The target was the HTH araC/xylS-type domain-containing protein from Halioglobus sp. HI00S01.

Target sequence: MPNKPYFPPASTISIRGYVVRMATITITMHDGLAGANPYTFQVRAMLAGAPNLSAVTYDRVCEALRESERSLRRRLDEEGAKFRDLLRDERRRRCLDYLFQAAHNRASSDTDAARATGFSDRRSFARWFRTEFGLPWTDRAKVMHPRGRRAA

Starting minibinder: MKLFTVESETATIYAALKDSGELQAFIFPKRPLRPRPPSRRIFERGGYRIVVEREPLYYHARATVKSVEEAIEVLAAIALIAAELLEEELEEEQ

Predicted structure:
């Protein structure tokens, strides 16, 4: 089987993170979706991939996509989206992911949760958490049932 | 436009292949990058010329391809280049 220098054979190596000597690369193509919202997808993808949400600003997203601020806003508006809401969605997703993993793997802490969601300090995170979920951090266990007990 | 996500241990990469054949990829390291001046490097991999620019929070990669199959090959190469660049970042920190 010929072997390109940059691409290990897919059938040869698959490594999960806890047993690592080599890396696995996964490529997903997002094609063929009727009515797809390409600008919303790209913004969501960039937010999801950012290591630190506090550093992801609208102007930096525009620069990365090679769009002016006006142009990206228009494209997102045409798709029924706003950057502020997309950023909020990702921050919320990371918070929920942290709580889920903490419930399975380790005790949760507001310091770690703040870090995971892009806050520089616990107080700012706690204020955001209360606003976002309608309950204090000490009641976070109620958030782990996202379908059950949420107020409208 | 065709959209791609590339996941590896060191980075998450988002890419778009325009109808023109221009492939652009945004490489988000899973570790924060240190503040450094922007830089630009050219990599030759598998017959493709891949231009990579270091930005404050990510790397930006560009290449021209003729098909989706070529784009996939180039994206795999970009993922490996990202790992090399991030390894260099660690060595410079020591």
């Amino acid at each position: 089987m010929p072997n390109k220098p940059y691409f290990p054979p897919a059938s040869t190596i698959s490594i999960r993170g806890y047993v690592v000597r080599m890396a696995t690369i996964t490529i997903t193509m997002h094609d063929g979706l009727a009515g797809a919202n390409p600008y919303t997808f790209q913004v969501r993808a960039m937010l999801a991939g950012a290591p630190n949400l506090s550093a992801v600003t609208y102007d930096r997203v525009c620069e990365a996509l090679r769009e002016s601020e006006r142009s990206l806003r228009r494209r997102l508006d045409e798709e029924g989206a706003k950057f502020r809401d997309l950023l909020r969605d990702e921050r919320r997703r990371r918070c929920l992911d942290y709580l889920f993993q903490a419930a399975h793997n380790r005790a949760s802490s507001d310091t770690d949760a703040a870090r995971a969601t892009g806050f520089s300090d616990r107080r700012s995170f706690a204020r955001w958490f209360r606003t976002e979920f309608g309950l204090p951090w000490t009641d976070r266990a109620k958030v782990m049932h996202p379908r059950g007990r949420r107020a409208a | 436009m065709k959209l791609f996500t590339v996941e590896s241990e060191t980075a998450t990469i988002y890419a778009a292949l325009k109808d023109s054949g221009e492939l652009q990829a945004f490489i988000f390291p899973k570790r924060p990058l240190r503040p450094r001046p922007p830089s630009r490097r050219i990599f030759e991999r598998g017959g493709y010329r891949i231009v990579v620019e270091r930005e404050p929070l990510y790397y930006h990669a560009r290449a021209t391809v003729k098909s989706v199959e070529e784009a996939i090959e180039v994206l795999a190469a970009i993922a490996l280049i990202a790992a090399e660049l991030l390894e260099e970042e660690l060595e410079e920190e020591q």

All structures and binding outcomes described here came from computation, and none was measured.

The first mutant carried Glu73Asp, in the binder's helix, where the glutamate had no steady contact with the target. In terms of predicted binding, it was neither a gain nor a loss relative to the starting design, which remained the incumbent. Aspartate made no lasting contact either, so shortening the side chain while keeping its charge probably changed little at the interface.

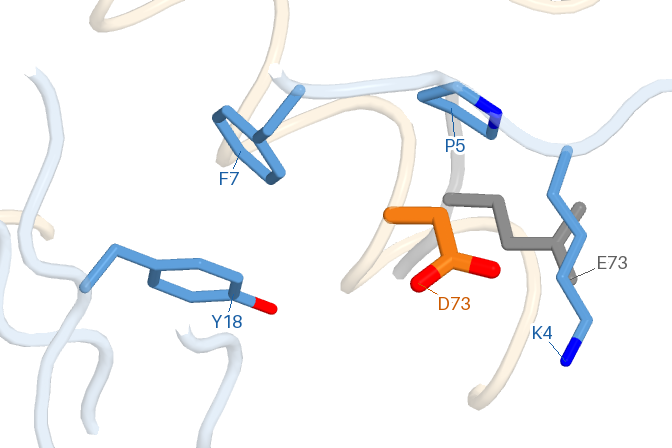
Glu73Asp, with the old side chain in gray, the new one in orange, and target residues Lys4, Pro5, Phe7 and Tyr18 in blue. Throughout, dashed lines are the polar contacts of just the one model drawn; the text counts only contacts that most of the models share.

The next mutant combined Val6Tyr and Leu57Ser. Val6, on the binder's first strand, had rested on target Ile27, and Leu57, in a loop, on target Ala55. This variant showed essentially unchanged predicted binding and was set aside. The pose shifted, bringing the tyrosine onto target Ile25 and the serine onto Pro51. Binder Phe4 reached target Ile27, Phe26 reached target Met46, and Glu53 formed a salt bridge with target Arg66, but binder Glu7 lost its backbone hydrogen bond to target Thr26. Gains and losses may have cancelled.

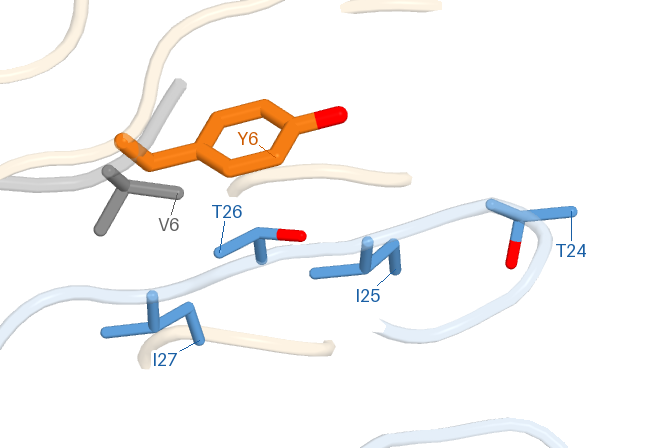
Val6Tyr near target Thr24, Ile25, Thr26 and Ile27, with the old binder overlaid on the new pose.

Leu57Asp replaced the same loop leucine, the one against target Ala55, on its own. With this substitution, the binder was predicted to bind far more avidly, and the mutant became the incumbent. Asp57 lay against target Pro51. The Glu53 salt bridge to target Arg66 and the Phe26 contact with target Met46 appeared again, this time with the strand pairing intact, and binder Ile72 met target Ile13. A short, polar residue may have let the loop settle without disturbing the paired strands.

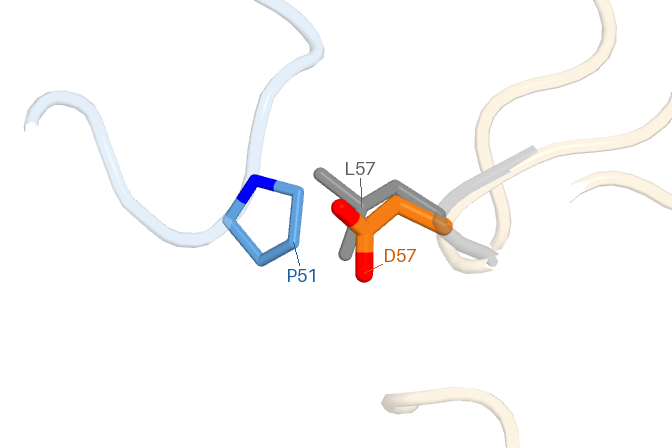
Leu57Asp beside target Pro51, with the old binder overlaid on the new pose.

Leu3Val altered a first-strand residue that hydrogen-bonded backbone to backbone with target His30 and leaned on His30, Pro38 and Phe41. The computed verdict was an improvement, and Val3 was carried forward. Valine kept all those interactions, while binder Ile72 slipped off target Ile13. The contacts did not explain the gain, although a β-branched side chain favors strand geometry and may have fitted this nonpolar site more neatly.

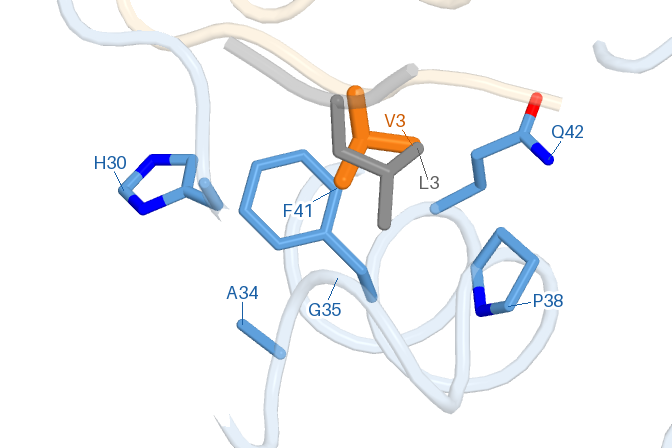
Leu3Val among target His30, Ala34, Gly35, Pro38, Phe41 and Gln42.

Lys18Leu, on the binder's second strand, removed a lysine that only grazed target Glu67. In the model, this variant seemed to bind much less strongly than the incumbent, and it was dropped. Leucine found no stable partner, and binder Tyr58 left target Met46, though Ile72 regained target Ile13. Losing a positive charge near Glu67 may have mattered, but so faint a contact hardly accounted for the size of the fall.

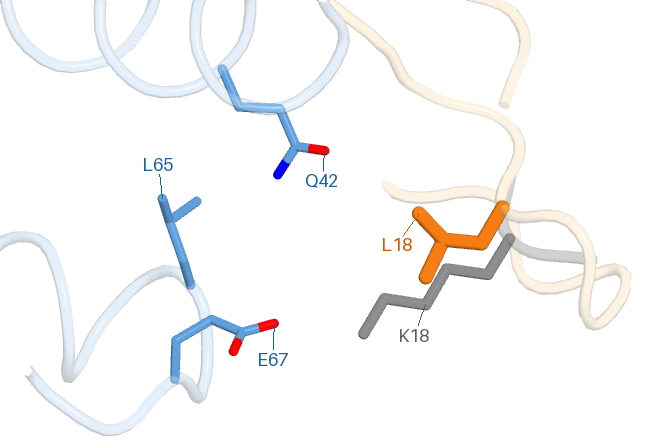
Lys18Leu with target Gln42, Leu65 and Glu67.

His60Tyr changed a residue on the binder's sixth strand that brushed target Ala64 and Arg66. Bearing this substitution, the binder was expected to bind with about the same strength, so His60 stayed. The tyrosine lay against Arg66. Aromatic rings often pair well with arginine, but this contact apparently added little.

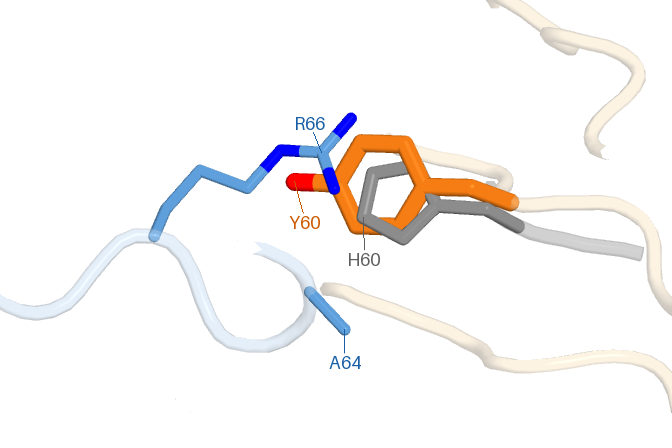
His60Tyr beside target Ala64 and Arg66.

Phe4Ile exchanged the first-strand ring that rested on target Met29 for a branched aliphatic side chain. For predicted binding, this was a step backward from the incumbent, and Phe4 was retained. Isoleucine still touched Met29, so no lost partner explained the result. A broad aromatic face may simply have covered the methionine and its sulfur better.

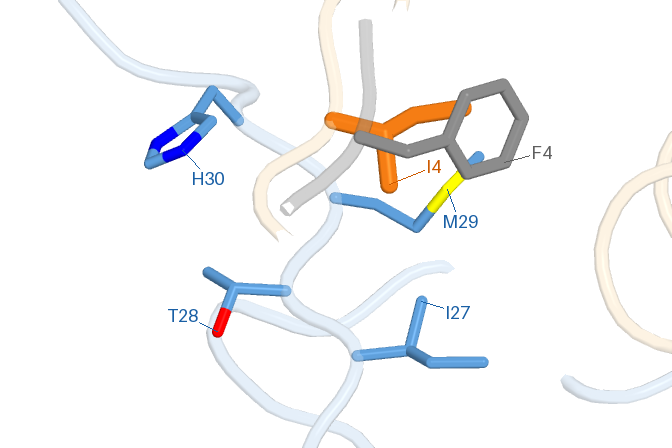
Phe4Ile along target Ile27, Thr28, Met29 and His30.

Val3Ala and Ala79Tyr came together. Binder Val3 had sat against target His30, Pro38 and Phe41, and Ala79, in the helix, against target Ile25. The variant showed far poorer predicted binding and was discarded. Ala3 kept the backbone hydrogen bond but no longer reached Pro38, while Tyr79 stayed on Ile25 and binder Leu80 lost it. New contacts did not compensate: binder Val6 with target Ile25, a Lys18 salt bridge to target Glu67, and a His60 hydrogen bond to the backbone of target Ala64. An underfilled site at position 3, crowding at position 79, or both could have been responsible.

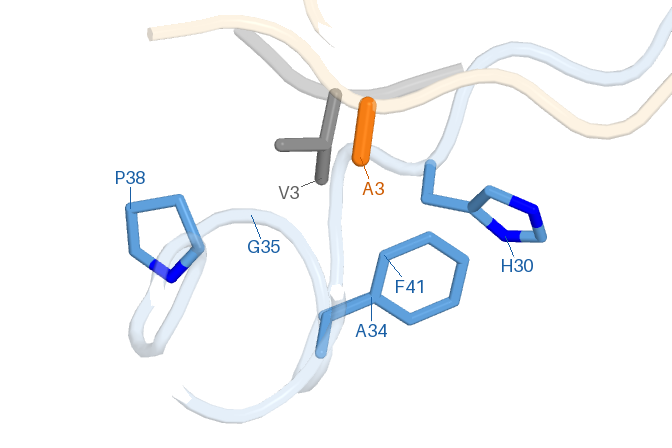
Val3Ala among target His30, Ala34, Gly35, Pro38 and Phe41.

Val3Thr swapped a methyl for a hydroxyl in the same valine, between target His30, Pro38 and Phe41. With it, the binder was predicted to hold the target far less avidly, and Val3 stayed. Threonine kept the backbone hydrogen bond and its contacts with Pro38 and Phe41 but ceased to pack against His30, even as binder Thr5 added a backbone hydrogen bond to that histidine. Because threonine and valine are nearly the same shape, the likely cost was placing a polar group in a nonpolar site.

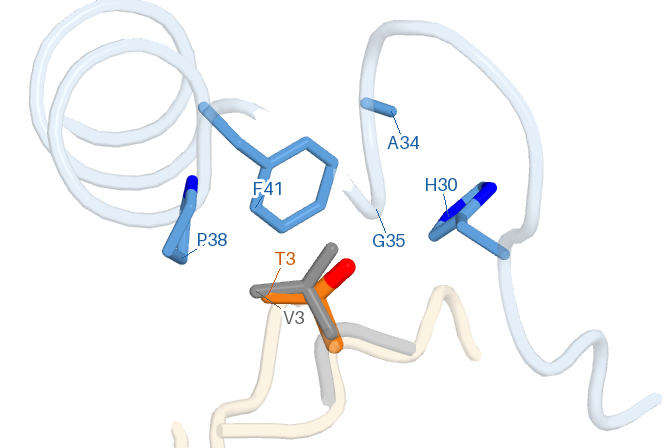
Val3Thr with target His30, Ala34, Gly35, Pro38 and Phe41.

Another mutant paired Phe26His with Val68Thr. Phe26, on the binder's third strand, had contacted target Met46, Ala64 and Leu65, while Val68, in the helix, had only skimmed target Met29. The predicted result was an improvement, and both substitutions entered the incumbent. His26 stayed against Met46 and Leu65 and hydrogen-bonded to the Ala64 backbone, and Thr68 settled onto Met29. Binder Gln24 bonded to the backbone of target Leu65, His60 moved onto target Arg66, and binder Arg62 no longer sat close to that like charge. A ring able to both pack and hydrogen-bond plausibly suited this helix end, but neither substitution was tested alone.

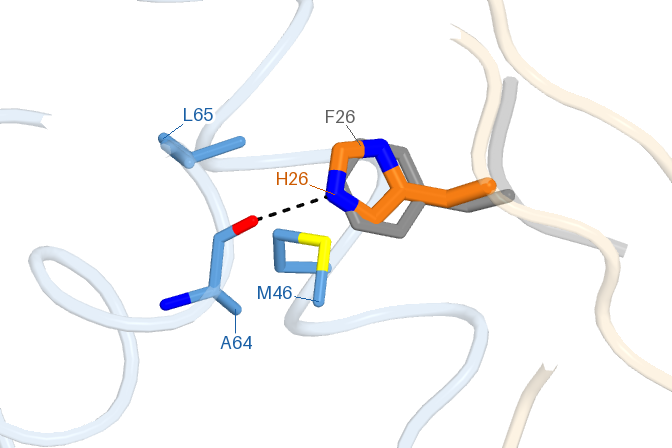
Phe26His beside target Met46, Ala64 and Leu65.

Tyr14Glu put an acid on the binder's second strand, where the tyrosine had covered target Phe41 and Ala45. This variant appeared in the prediction to bind less strongly than the incumbent and was not kept. Glutamate retained only Phe41, and the pose shifted. Binder Met1 moved from target Pro38 and Tyr39 to Ala45, Val3 lost target Pro38, and Lys18 touched target Gly49 and bonded to its backbone. A charged side chain was probably a poor cover for this hydrophobic helix face.

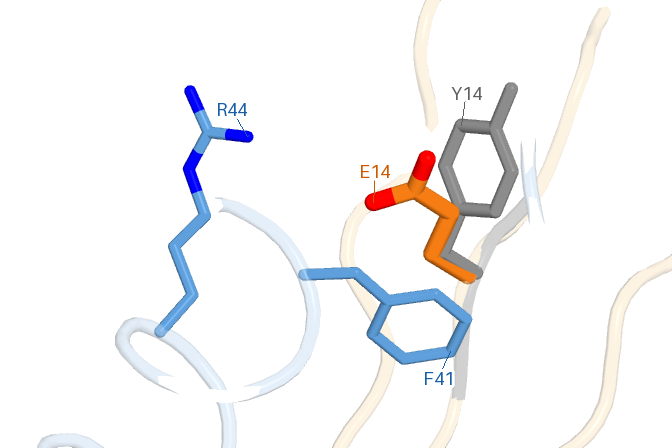
Tyr14Glu near target Phe41 and Arg44, with the old binder overlaid on the new pose.

Leu80Phe enlarged a residue of the binder's helix that lay against target Ile25. Carrying it, the binder was computed to bind with much the same strength, and the incumbent stood. The ring contacted target Phe7 and Met22 instead, apparently trading one hydrophobic contact for others of similar worth.

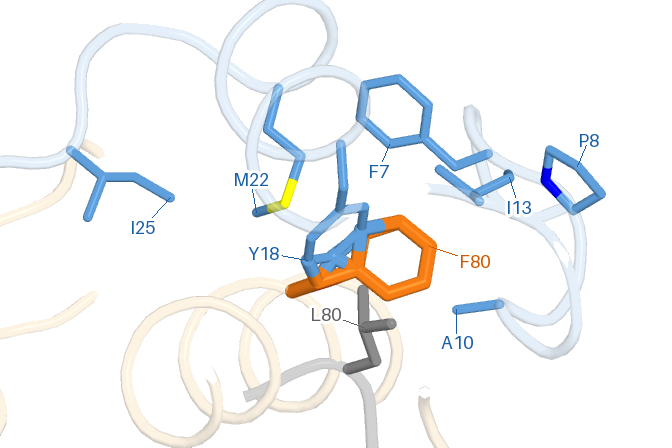
Leu80Phe with target residues including Phe7, Ile13, Met22 and Ile25.

Ala76Ile added bulk one helical turn earlier, where the alanine had touched target Ile13. In terms of modelled binding, it neither gained nor lost ground, so Ala76 remained. The isoleucine met target Ile27 instead, and binder Phe4 lost target Thr28. There seemed to be room here for a larger side chain, but no net reward.

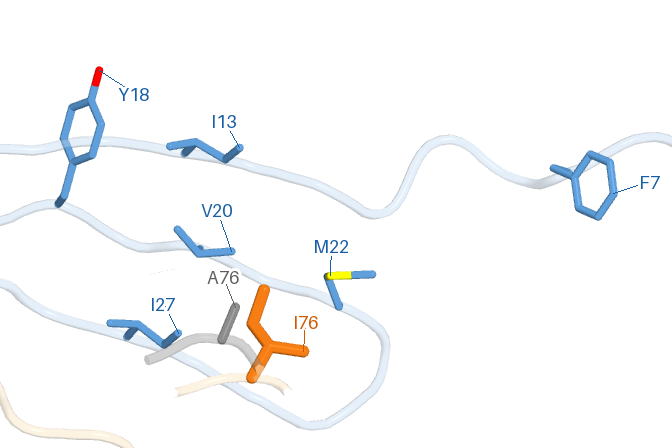
Ala76Ile with target residues including Phe7, Ile13, Tyr18 and Ile27.

Phe28Trp was combined with Ala79Asp. Phe28, on the binder's third strand, had rested on target Met46 and Gly49, and Ala79 on target Ile25. Predicted binding was about unchanged, and neither substitution was adopted. Tryptophan kept both partners and extended to target Ala50. Aspartate stayed against Ile25, while binder Leu80 lost that contact, as it had with Tyr79. The wider ring may have offset an acid beside a hydrophobic residue, or both changes may have been harmless.

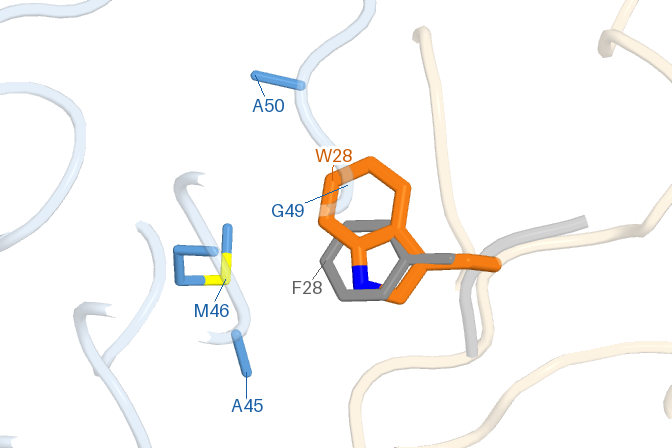
Phe28Trp over target Ala45, Met46, Gly49 and Ala50.

Ser8Ile and Glu73Gln altered binder residues that had only fleeting contacts: Ser8, in a loop, with target Thr24 and Ile25, and Glu73, in the helix, with target Phe7. With both, the binder was expected to bind much as before, and the incumbent was unchanged. Ile8 nestled against Ile25, Gln73 had no steady partner, and binder Tyr58 lost target Met46. The added hydrophobic contact may have been too peripheral to help, or may have been cancelled by that loss.

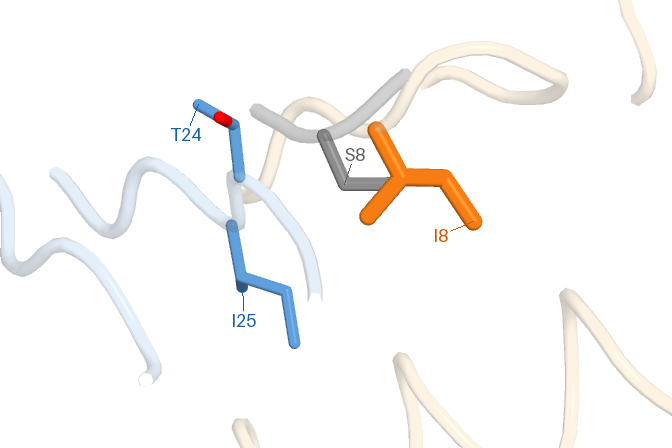
Ser8Ile beside target Thr24 and Ile25.

Ile72Lys introduced a charge into the binder's helix, where the isoleucine had lightly touched target Ile15 and Ile27. The modelled outcome was a neutral change, and Ile72 was kept. Lysine still grazed Ile27. This position was probably exposed enough for a flexible side chain to keep its charge in solvent.

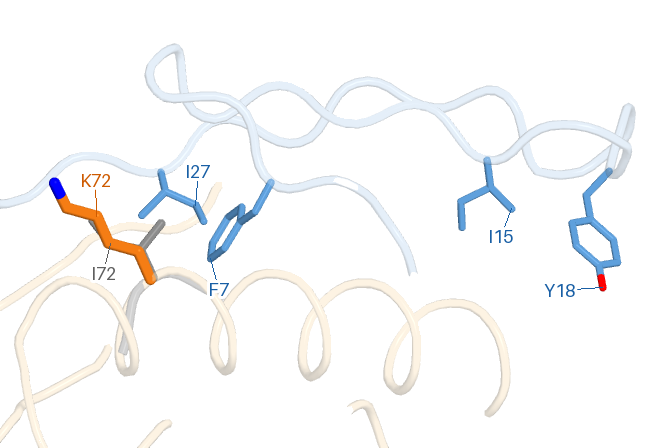
Ile72Lys near target Phe7, Ile15, Tyr18 and Ile27.

Tyr58Ile removed a ring on the binder's sixth strand that had leaned on target Met46. The computation suggested that this variant bound far less strongly than the incumbent, and it was rejected. Isoleucine scarcely reached Met46. Binder Gln24 and His26 lost their hydrogen bonds to the target backbone, Glu53 lost its salt bridge to target Arg66, and binder Arg62 pressed against that arginine. A new salt bridge from binder Lys18 to target Glu67 did not make up for this. Since the Met46 contact had been lost without penalty in the Ser8Ile and Glu73Gln mutant, the tyrosine may have mattered more for supporting the surrounding polar network.

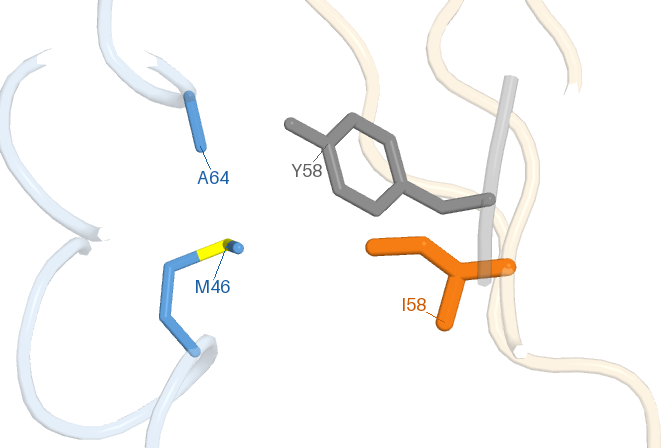
Tyr58Ile beside target Met46 and Ala64.

The best design overall carried Leu3Val, Phe26His, Leu57Asp and Val68Thr. It was predicted to bind far better than the starting design, with a confidently modelled interface.

Final sequence: MKVFTVESETATIYAALKDSGELQAHIFPKRPLRPRPPSRRIFERGGYRIVVEREPDYYHARATVKSTEEAIEVLAAIALIAAELLEEELEEEQ

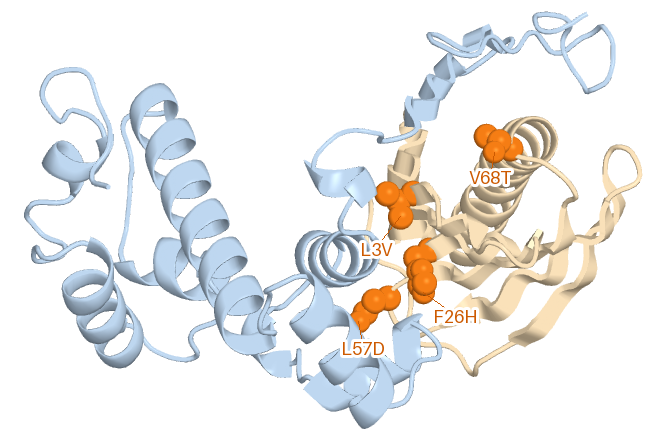
The final complex, with the target in pale blue, the binder in pale orange, and side chains that differ from the start as orange spheres.

The predictions favored a binder whose first strand paired, through positions 3, 5 and 7, with target His30, Thr28 and Thr26. Position 3 did best with a compact, nonpolar valine against target Pro38 and Phe41. Aromatic rings were preferred at binder position 4 over target Met29, at 14 over Phe41 and Ala45, and at 58 beside Met46.

Around target Ala64 to Glu67, the models favored polar partners: binder Gln24 and His26 bonding to the backbone, Glu53 and Glu55 pairing with Arg66, and Lys18 left in place. His26 earned its place only together with Thr68. The binder's loop did best with aspartate at 57, against target Pro51. Its helix, lying over target Phe7, Ile13, Ile25 and Ile27, tolerated several substitutions, but extra bulk at 76 or 80 brought no predicted gain.

The changes to avoid, on these predictions, were a hydroxyl at binder position 3, alanine there combined with tyrosine at 79, leucine at 18, glutamate at 14, and isoleucine in place of the rings at 4 and 58.